A phenylalanine on one helix of the target, a bacterial TetR-family regulator, lay at the heart of the binding site, with nonpolar and charged side chains around it. The binder was a three-helix miniprotein of 76 residues.

Target: MIKIDTFDTMQIKKSFTTLKGQERVKQILKNAEIVFLTKGYSGFSMRGVAAQSNISLSTLQHYFQNKDSLLKALLDKLIFDYIQRIEILINLNANEPPLHRFMNIITNIIYEIEQPVITHTFKEVFSISDHLPYVYDSLSMIQKYNFELIYKIILPIHNKISSEEYKERAIIIITQLNGYLVQYSNKNTDECYRQFLRNILLKNISRLVSEP

Starting binder: MSEELREEFEEVRRELEERAKENPENEGFYRFFLEYLERRYEEAESNGGDDDEVRRLIEFILGFESFAKLFSLARR

Folding the sequences together gives this model.
Amino acid sequence: MIKIDTFDTMQIKKSFTTLKGQERVKQILKNAEIVFLTKGYSGFSMRGVAAQSNISLSTLQHYFQNKDSLLKALLDKLIFDYIQRIEILINLNANEPPLHRFMNIITNIIYEIEQPVITHTFKEVFSISDHLPYVYDSLSMIQKYNFELIYKIILPIHNKISSEEYKERAIIIITQLNGYLVQYSNKNTDECYRQFLRNILLKNISRLVSEP
Amino acid sequence: MSEELREEFEEVRRELEERAKENPENEGFYRFFLEYLERRYEEAESNGGDDDEVRRLIEFILGFESFAKLFSLARR
């Protein structure tokens, strides 16, 4: 049985914000995302988001008092979108044999890495994280989530590797996926080279989870 | 921090904890949101912070579309 959670039930009981206000916040954040992805952190401004949204600066400030509060809300949305996509992937593979499940999940994570929204977001968030403690803390939480996830799905593959060795392999797998993201985000990278990288990455990850 | 917001935080917190227990395959998902919300709440409470940021975060969590519908459509 697919594990299904319905936030709709909670929302019916707990909605305190008008539907019109919620819709305006969604639209503002969608436009803020466009500005962030096209102009980066350095080009991200209240005036720019107001212009993108076709609203006055004062109207934007009614919902988000300043750039910091708007950026925090945008980053929250982007993080939650990421976590949701990963959980969808996990549930789609829940009934597969452990090795097949693991490799399917990894292959689809690599596909997600290759999406422009992911590569552009990672570059900007990583670049600013050392200067904005909130961003740094959020990245640390995502890294913890990713490790626990990979470790959980690697562990049942077979019992000839100790749990401690699997922890080490999960760390290396995550490190390699991050390295792939960095290489893939280089816009001058040749497509043949990208395919070569993907192939050797998948080969090495398969060996890391299959071999003693 | 308003009493109404504190009560709403505790209710959402309990719901996330219950869903984590009931959904082992999705435990990491619910615990991530729980830790994320708790950290933001503690920051706001300690610094006399902006209730609107916490309220907005709660609304994001509560406003997620049904996982049943998304999982049935099989999107990646």

All structures and binding outcomes here were computed, and none was checked by experiment.

At the start, the binder's second and third helices surrounded that residue, the target's Phe80, with Phe32, Phe33, Tyr36, Leu57, Phe60, Ile61 and Phe64. Each candidate carried swaps in the binder and was compared with the parent, the best design up to then.

## Candidate 1

Glu22 to Lys and Tyr36 to Glu greatly reduced predicted binding, leaving no reliable pose. Glu22 had no steady partner, but Tyr36 had covered the target's Ile79, Phe80 and Met141 and hydrogen-bonded to Asp76, Tyr134 and Ser138. Replacing that ring with a negative charge near Asp76 was the likelier cause.

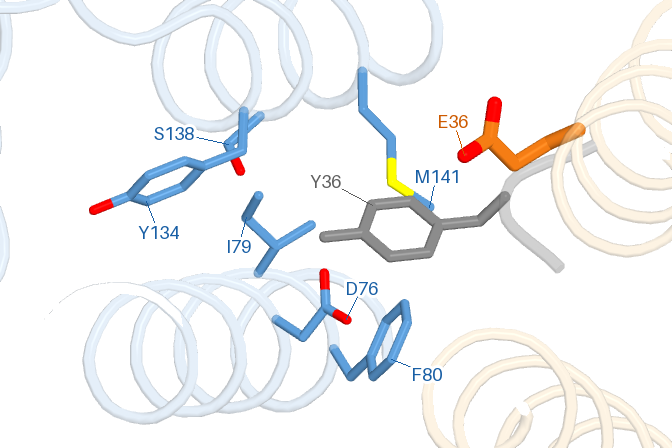
Tyr36 to Glu near target Asp76, Phe80 and Met141, with the old side chain gray, the new one orange and target residues blue. Dashes in these pictures mark polar contacts in a single prediction; the description keeps to bonds found in a majority of the models.

## Candidate 2

With Glu8 to Phe, Phe29 to Val and Phe33 to Ile, predicted binding was sharply reduced and the placement became uncertain. Glu8 had touched the target's Phe16, Phe29 its Ile83, Gln84 and Glu87, and Phe33 its Phe80 and Ile83. Losing both rings may have hollowed out the interface.

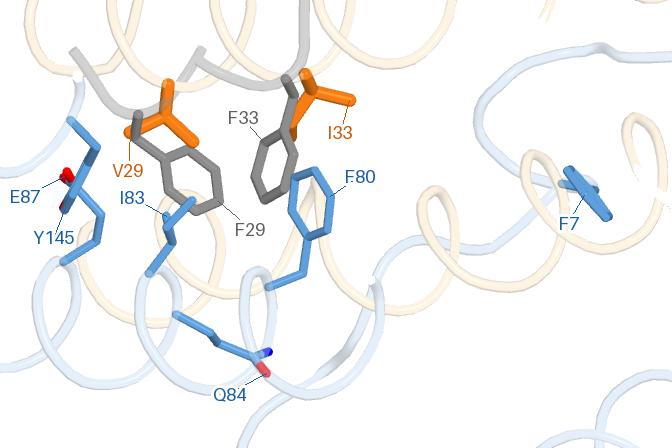
Phe29 to Val and Phe33 to Ile near target Phe80, Ile83 and Glu87.

## Candidate 3

Pro24 to Ala and Tyr36 to Phe left predicted binding much reduced. The binder shifted, and loop position 24 lost its backbone hydrogen bond to the target's Lys152. Phe36 still met the target's Phe80 and Met141 but lacked the hydroxyl for tyrosine's hydrogen bonds. Either loss could have mattered.

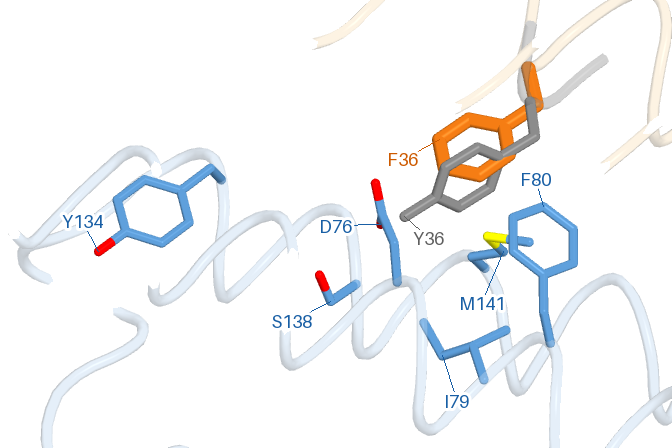
Tyr36 to Phe near target Asp76, Tyr134 and Ser138.

## Candidate 4

Glu59 to Thr and Ala74 to Tyr, both in the third helix, greatly reduced predicted binding. No dependable pose emerged. Glu59 had hydrogen-bonded to the target's Thr17, perhaps beyond a threonine's reach, while Ala74 had no steady contact.

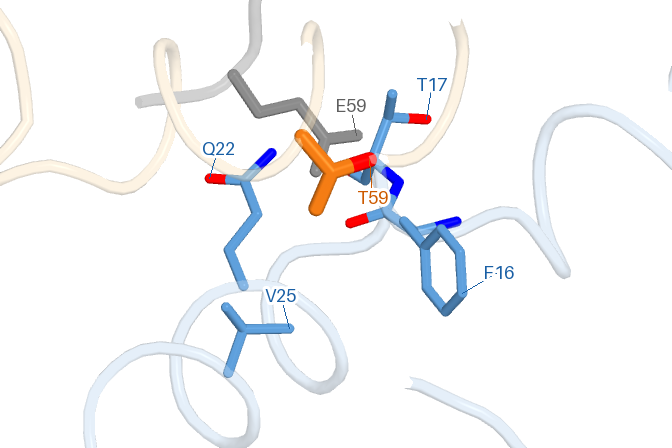
Glu59 to Thr near target Thr17 and Gln22.

## Candidate 5

Glu4 to Asp and Phe29 to Val improved predicted binding, and this became the parent. Asp4 newly touched the target's Phe16, while Val29 kept only Glu87 of the ring's partners. The binder shifted, and its Glu43 formed a salt bridge with the target's Lys72. Valine was thus tolerated here, casting suspicion on the other swaps in candidate 2.

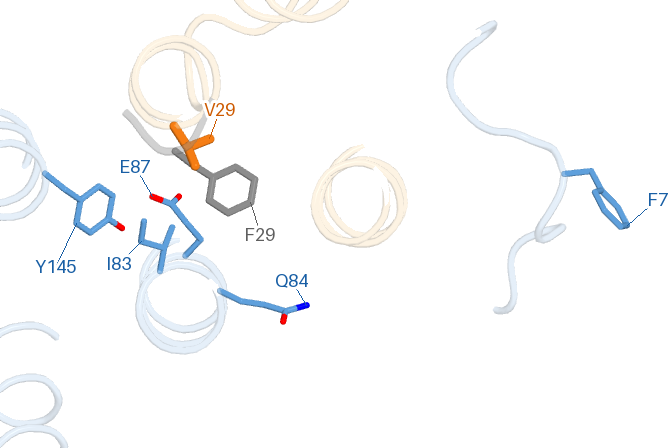
Phe29 to Val near target Ile83, Gln84 and Glu87.

## Candidate 6

After Tyr36 to Trp and Arg39 to Gln, predicted binding was reduced. Trp36 covered the same target surface but lost the hydrogen bond to Asp76, again suggesting a role for the hydroxyl. Gln39 gave up the target's Met141 and only grazed Asp137.

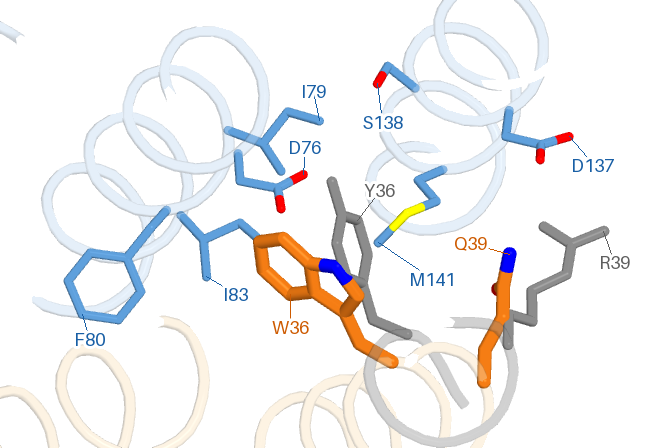
Tyr36 to Trp and Arg39 to Gln near target Asp76, Asp137 and Met141.

## Candidate 7

Glu11 to Gln and Phe60 to Tyr markedly reduced predicted binding. Position 11 only brushed the target's Ile12 either way. Tyr60 stayed against the target's Asp76, Lys77 and Phe80 but lost Leu29 as the binder moved, so a hydroxyl may have fitted poorly in that nonpolar corner.

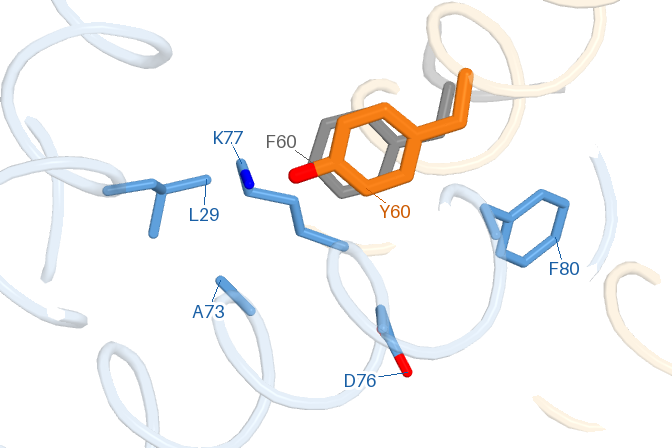
Phe60 to Tyr near target Leu29, Lys77 and Phe80.

## Candidate 8

The pairing of Arg39 to Tyr with Gly63 to Glu improved predicted binding and supplied a new parent. Where arginine had touched only the target's Met141, Tyr39 also lay against Tyr134 and hydrogen-bonded to Asp137. Position 63, previously without a partner, formed a salt bridge with the target's Lys26. Both plausibly helped.

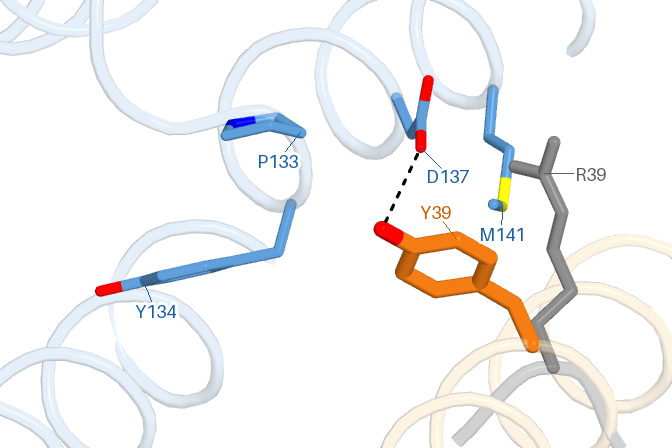
Arg39 to Tyr near target Tyr134, Asp137 and Met141.

## Candidate 9

With Asp52 to Pro, Glu53 to Asn and Phe60 to Leu, predicted binding improved, and all three were carried forward. Pro52, like the aspartate, had no steady contact. Neutral Asn53 traded a salt bridge with the target's Lys72 for hydrogen bonds to Ser69, probably also easing repulsion from Asp68. Leu60 kept the target's Asp76 and Phe80 but lost Leu29, so that loss alone hardly explained candidate 7.

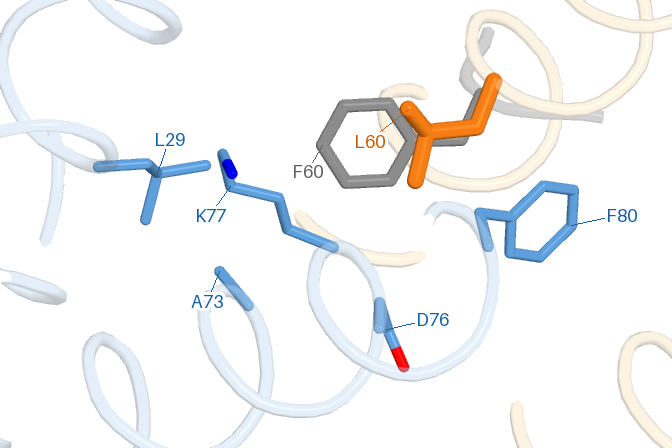
Phe60 to Leu near target Leu29, Asp76 and Phe80.

## Candidate 10

Pro24 to Glu and Phe71 to Leu left predicted binding essentially unchanged, and the parent stayed. Glu24 preserved the backbone hydrogen bond to the target's Lys152. Leu71 still met the target's Ile88 and Asn91, though not Leu92, suggesting that a smaller nonpolar group sufficed.

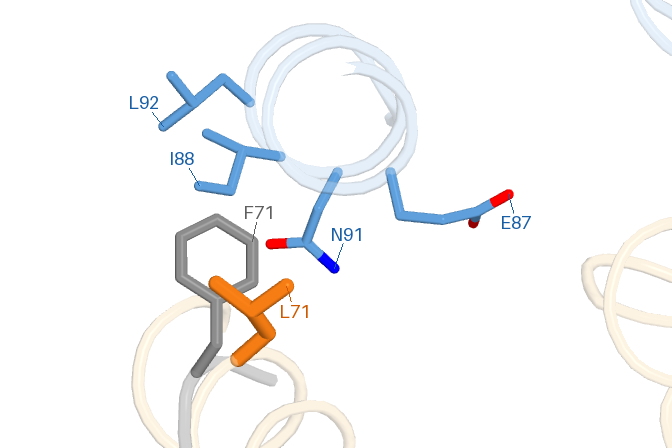
Phe71 to Leu near target Ile88, Asn91 and Leu92.

## Candidate 11

Arg19 to Met, Glu43 to Pro and Leu57 to Ile greatly reduced predicted binding. The binder settled differently, with none of these positions in steady contact. Gone were the salt bridges from Arg19 to the target's Asp5 and Glu43 to its Lys72, and Leu57's contact with Phe80. Proline may also have disrupted the second helix.

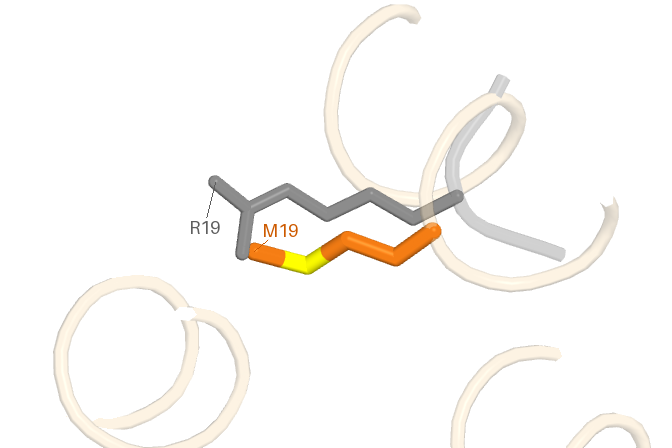
Arg19 to Met, with the old binder laid onto the new pose and no target residue close enough to draw.

## Candidate 12

Once Asp50 to Tyr and Arg55 to Trp were made, predicted binding was heavily reduced. Neither original residue had a steady partner. Trp55 reached the target's Phe16, but the binder's first helix lost contacts with Thr6 and Phe7. These changes did not clearly explain so large a drop.

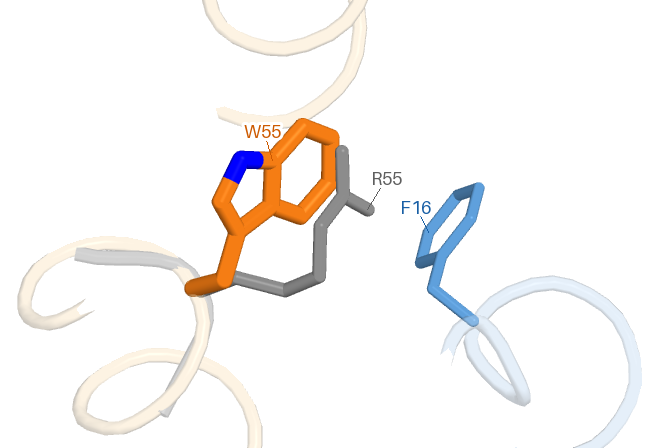
Arg55 to Trp near target Phe16.

## Candidate 13

Tyr39 to Lys and Phe64 to Met reduced predicted binding. Lys39 still touched the target's Asp137 and Met141 but lost the hydrogen bond and the contact with Tyr134. Met64 kept the target's Ile83 and Gln84 but lost Glu87. Flexible chains probably covered these surfaces less well than rings.

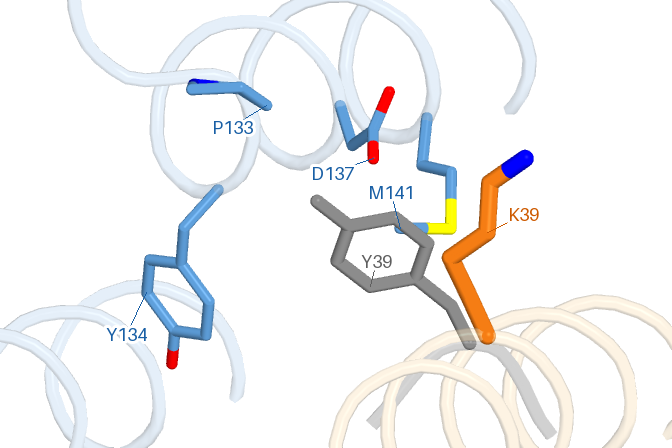
Tyr39 to Lys near target Tyr134, Asp137 and Met141.

## Candidate 14

Following Arg40 to Tyr and Phe64 to Ser, predicted binding was greatly reduced, with no trustworthy pose. Tyrosine could not replace Arg40's salt bridge to the target's Asp76, and serine was probably too small to cover its Ile83 and Gln84.

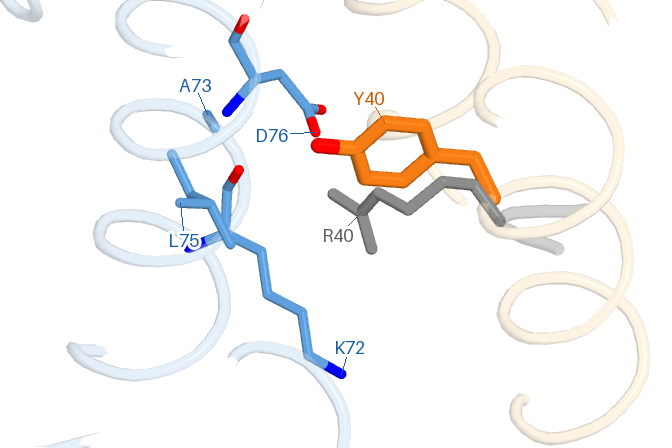
Arg40 to Tyr near target Lys72 and Asp76, with the variant laid onto the parent's pose.

## Candidate 15

Glu18 to Trp, Asn53 to Thr and Leu57 to Gly severely reduced predicted binding and left the placement unresolved. Glu18 had only skimmed the target's Lys3, whereas Asn53 had bonded to Ser69 and Leu57 had rested against Phe80. Glycine likely opened a gap and loosened the third helix.

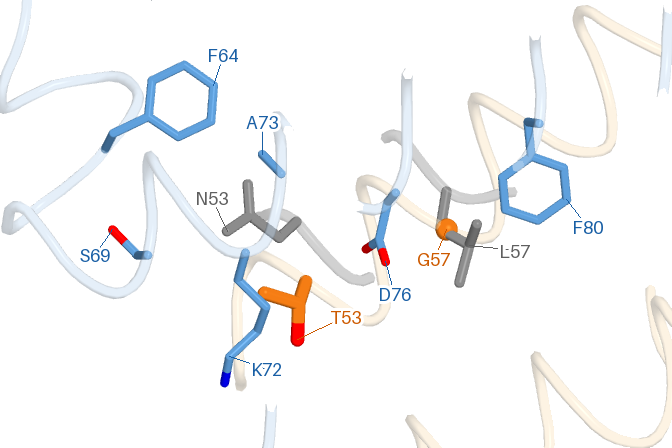
Asn53 to Thr and Leu57 to Gly near target Ser69 and Phe80.

## Candidate 16

Pro24 to His and Arg40 to Tyr also left predicted binding greatly reduced, without a credible pose. Pro24's backbone bond to the target's Lys152 had survived glutamate, though not alanine. The swap shared with candidate 14 pointed toward the lost salt bridge with the target's Asp76, although it was never tried alone.

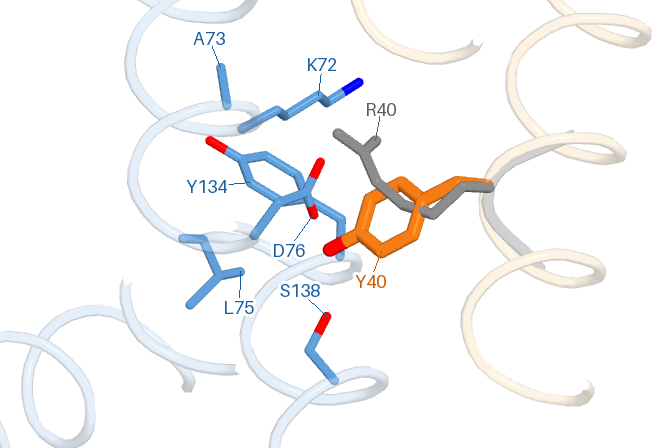
Arg40 to Tyr near target Lys72, Asp76 and Tyr134, with the variant laid onto the parent's pose.

## What the target wanted

Candidate 9, which inherited the swaps of candidates 5 and 8, was best overall, with predicted binding greatly improved over the start.

Final binder: MSEDLREEFEEVRRELEERAKENPENEGVYRFFLEYLEYRYEEAESNGGDDPNVRRLIELILEFESFAKLFSLARR

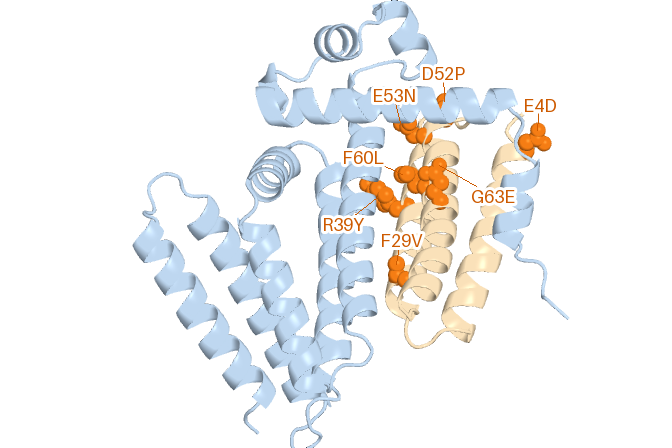
The final complex, with the target pale blue, the binder pale orange and side chains that differ from the start as orange spheres.

The predictions favored a nonpolar core of binder Phe32, Phe33, Leu57, Leu60, Ile61 and Phe64 over the target's Ile79, Phe80 and Ile83. They favored tyrosines at binder positions 36 and 39, whose rings covered the target's Met141 while hydrogen-bonding to Asp76 and Asp137 respectively.

Around that core, the preferred design paired binder Arg19 with target Asp5, Arg40 with Asp76, Glu43 with Lys72, Asn53 with Ser69 and Glu63 with Lys26. Smaller nonpolar side chains were tolerated at binder positions 29, 60 and 71.

The predictions argued against replacing Tyr36 or Arg40, putting tyrosine at 60, shrinking 57 or 64 to glycine or serine, and placing proline at 43. Because swaps always came in groups, each of these preferences remained an inference.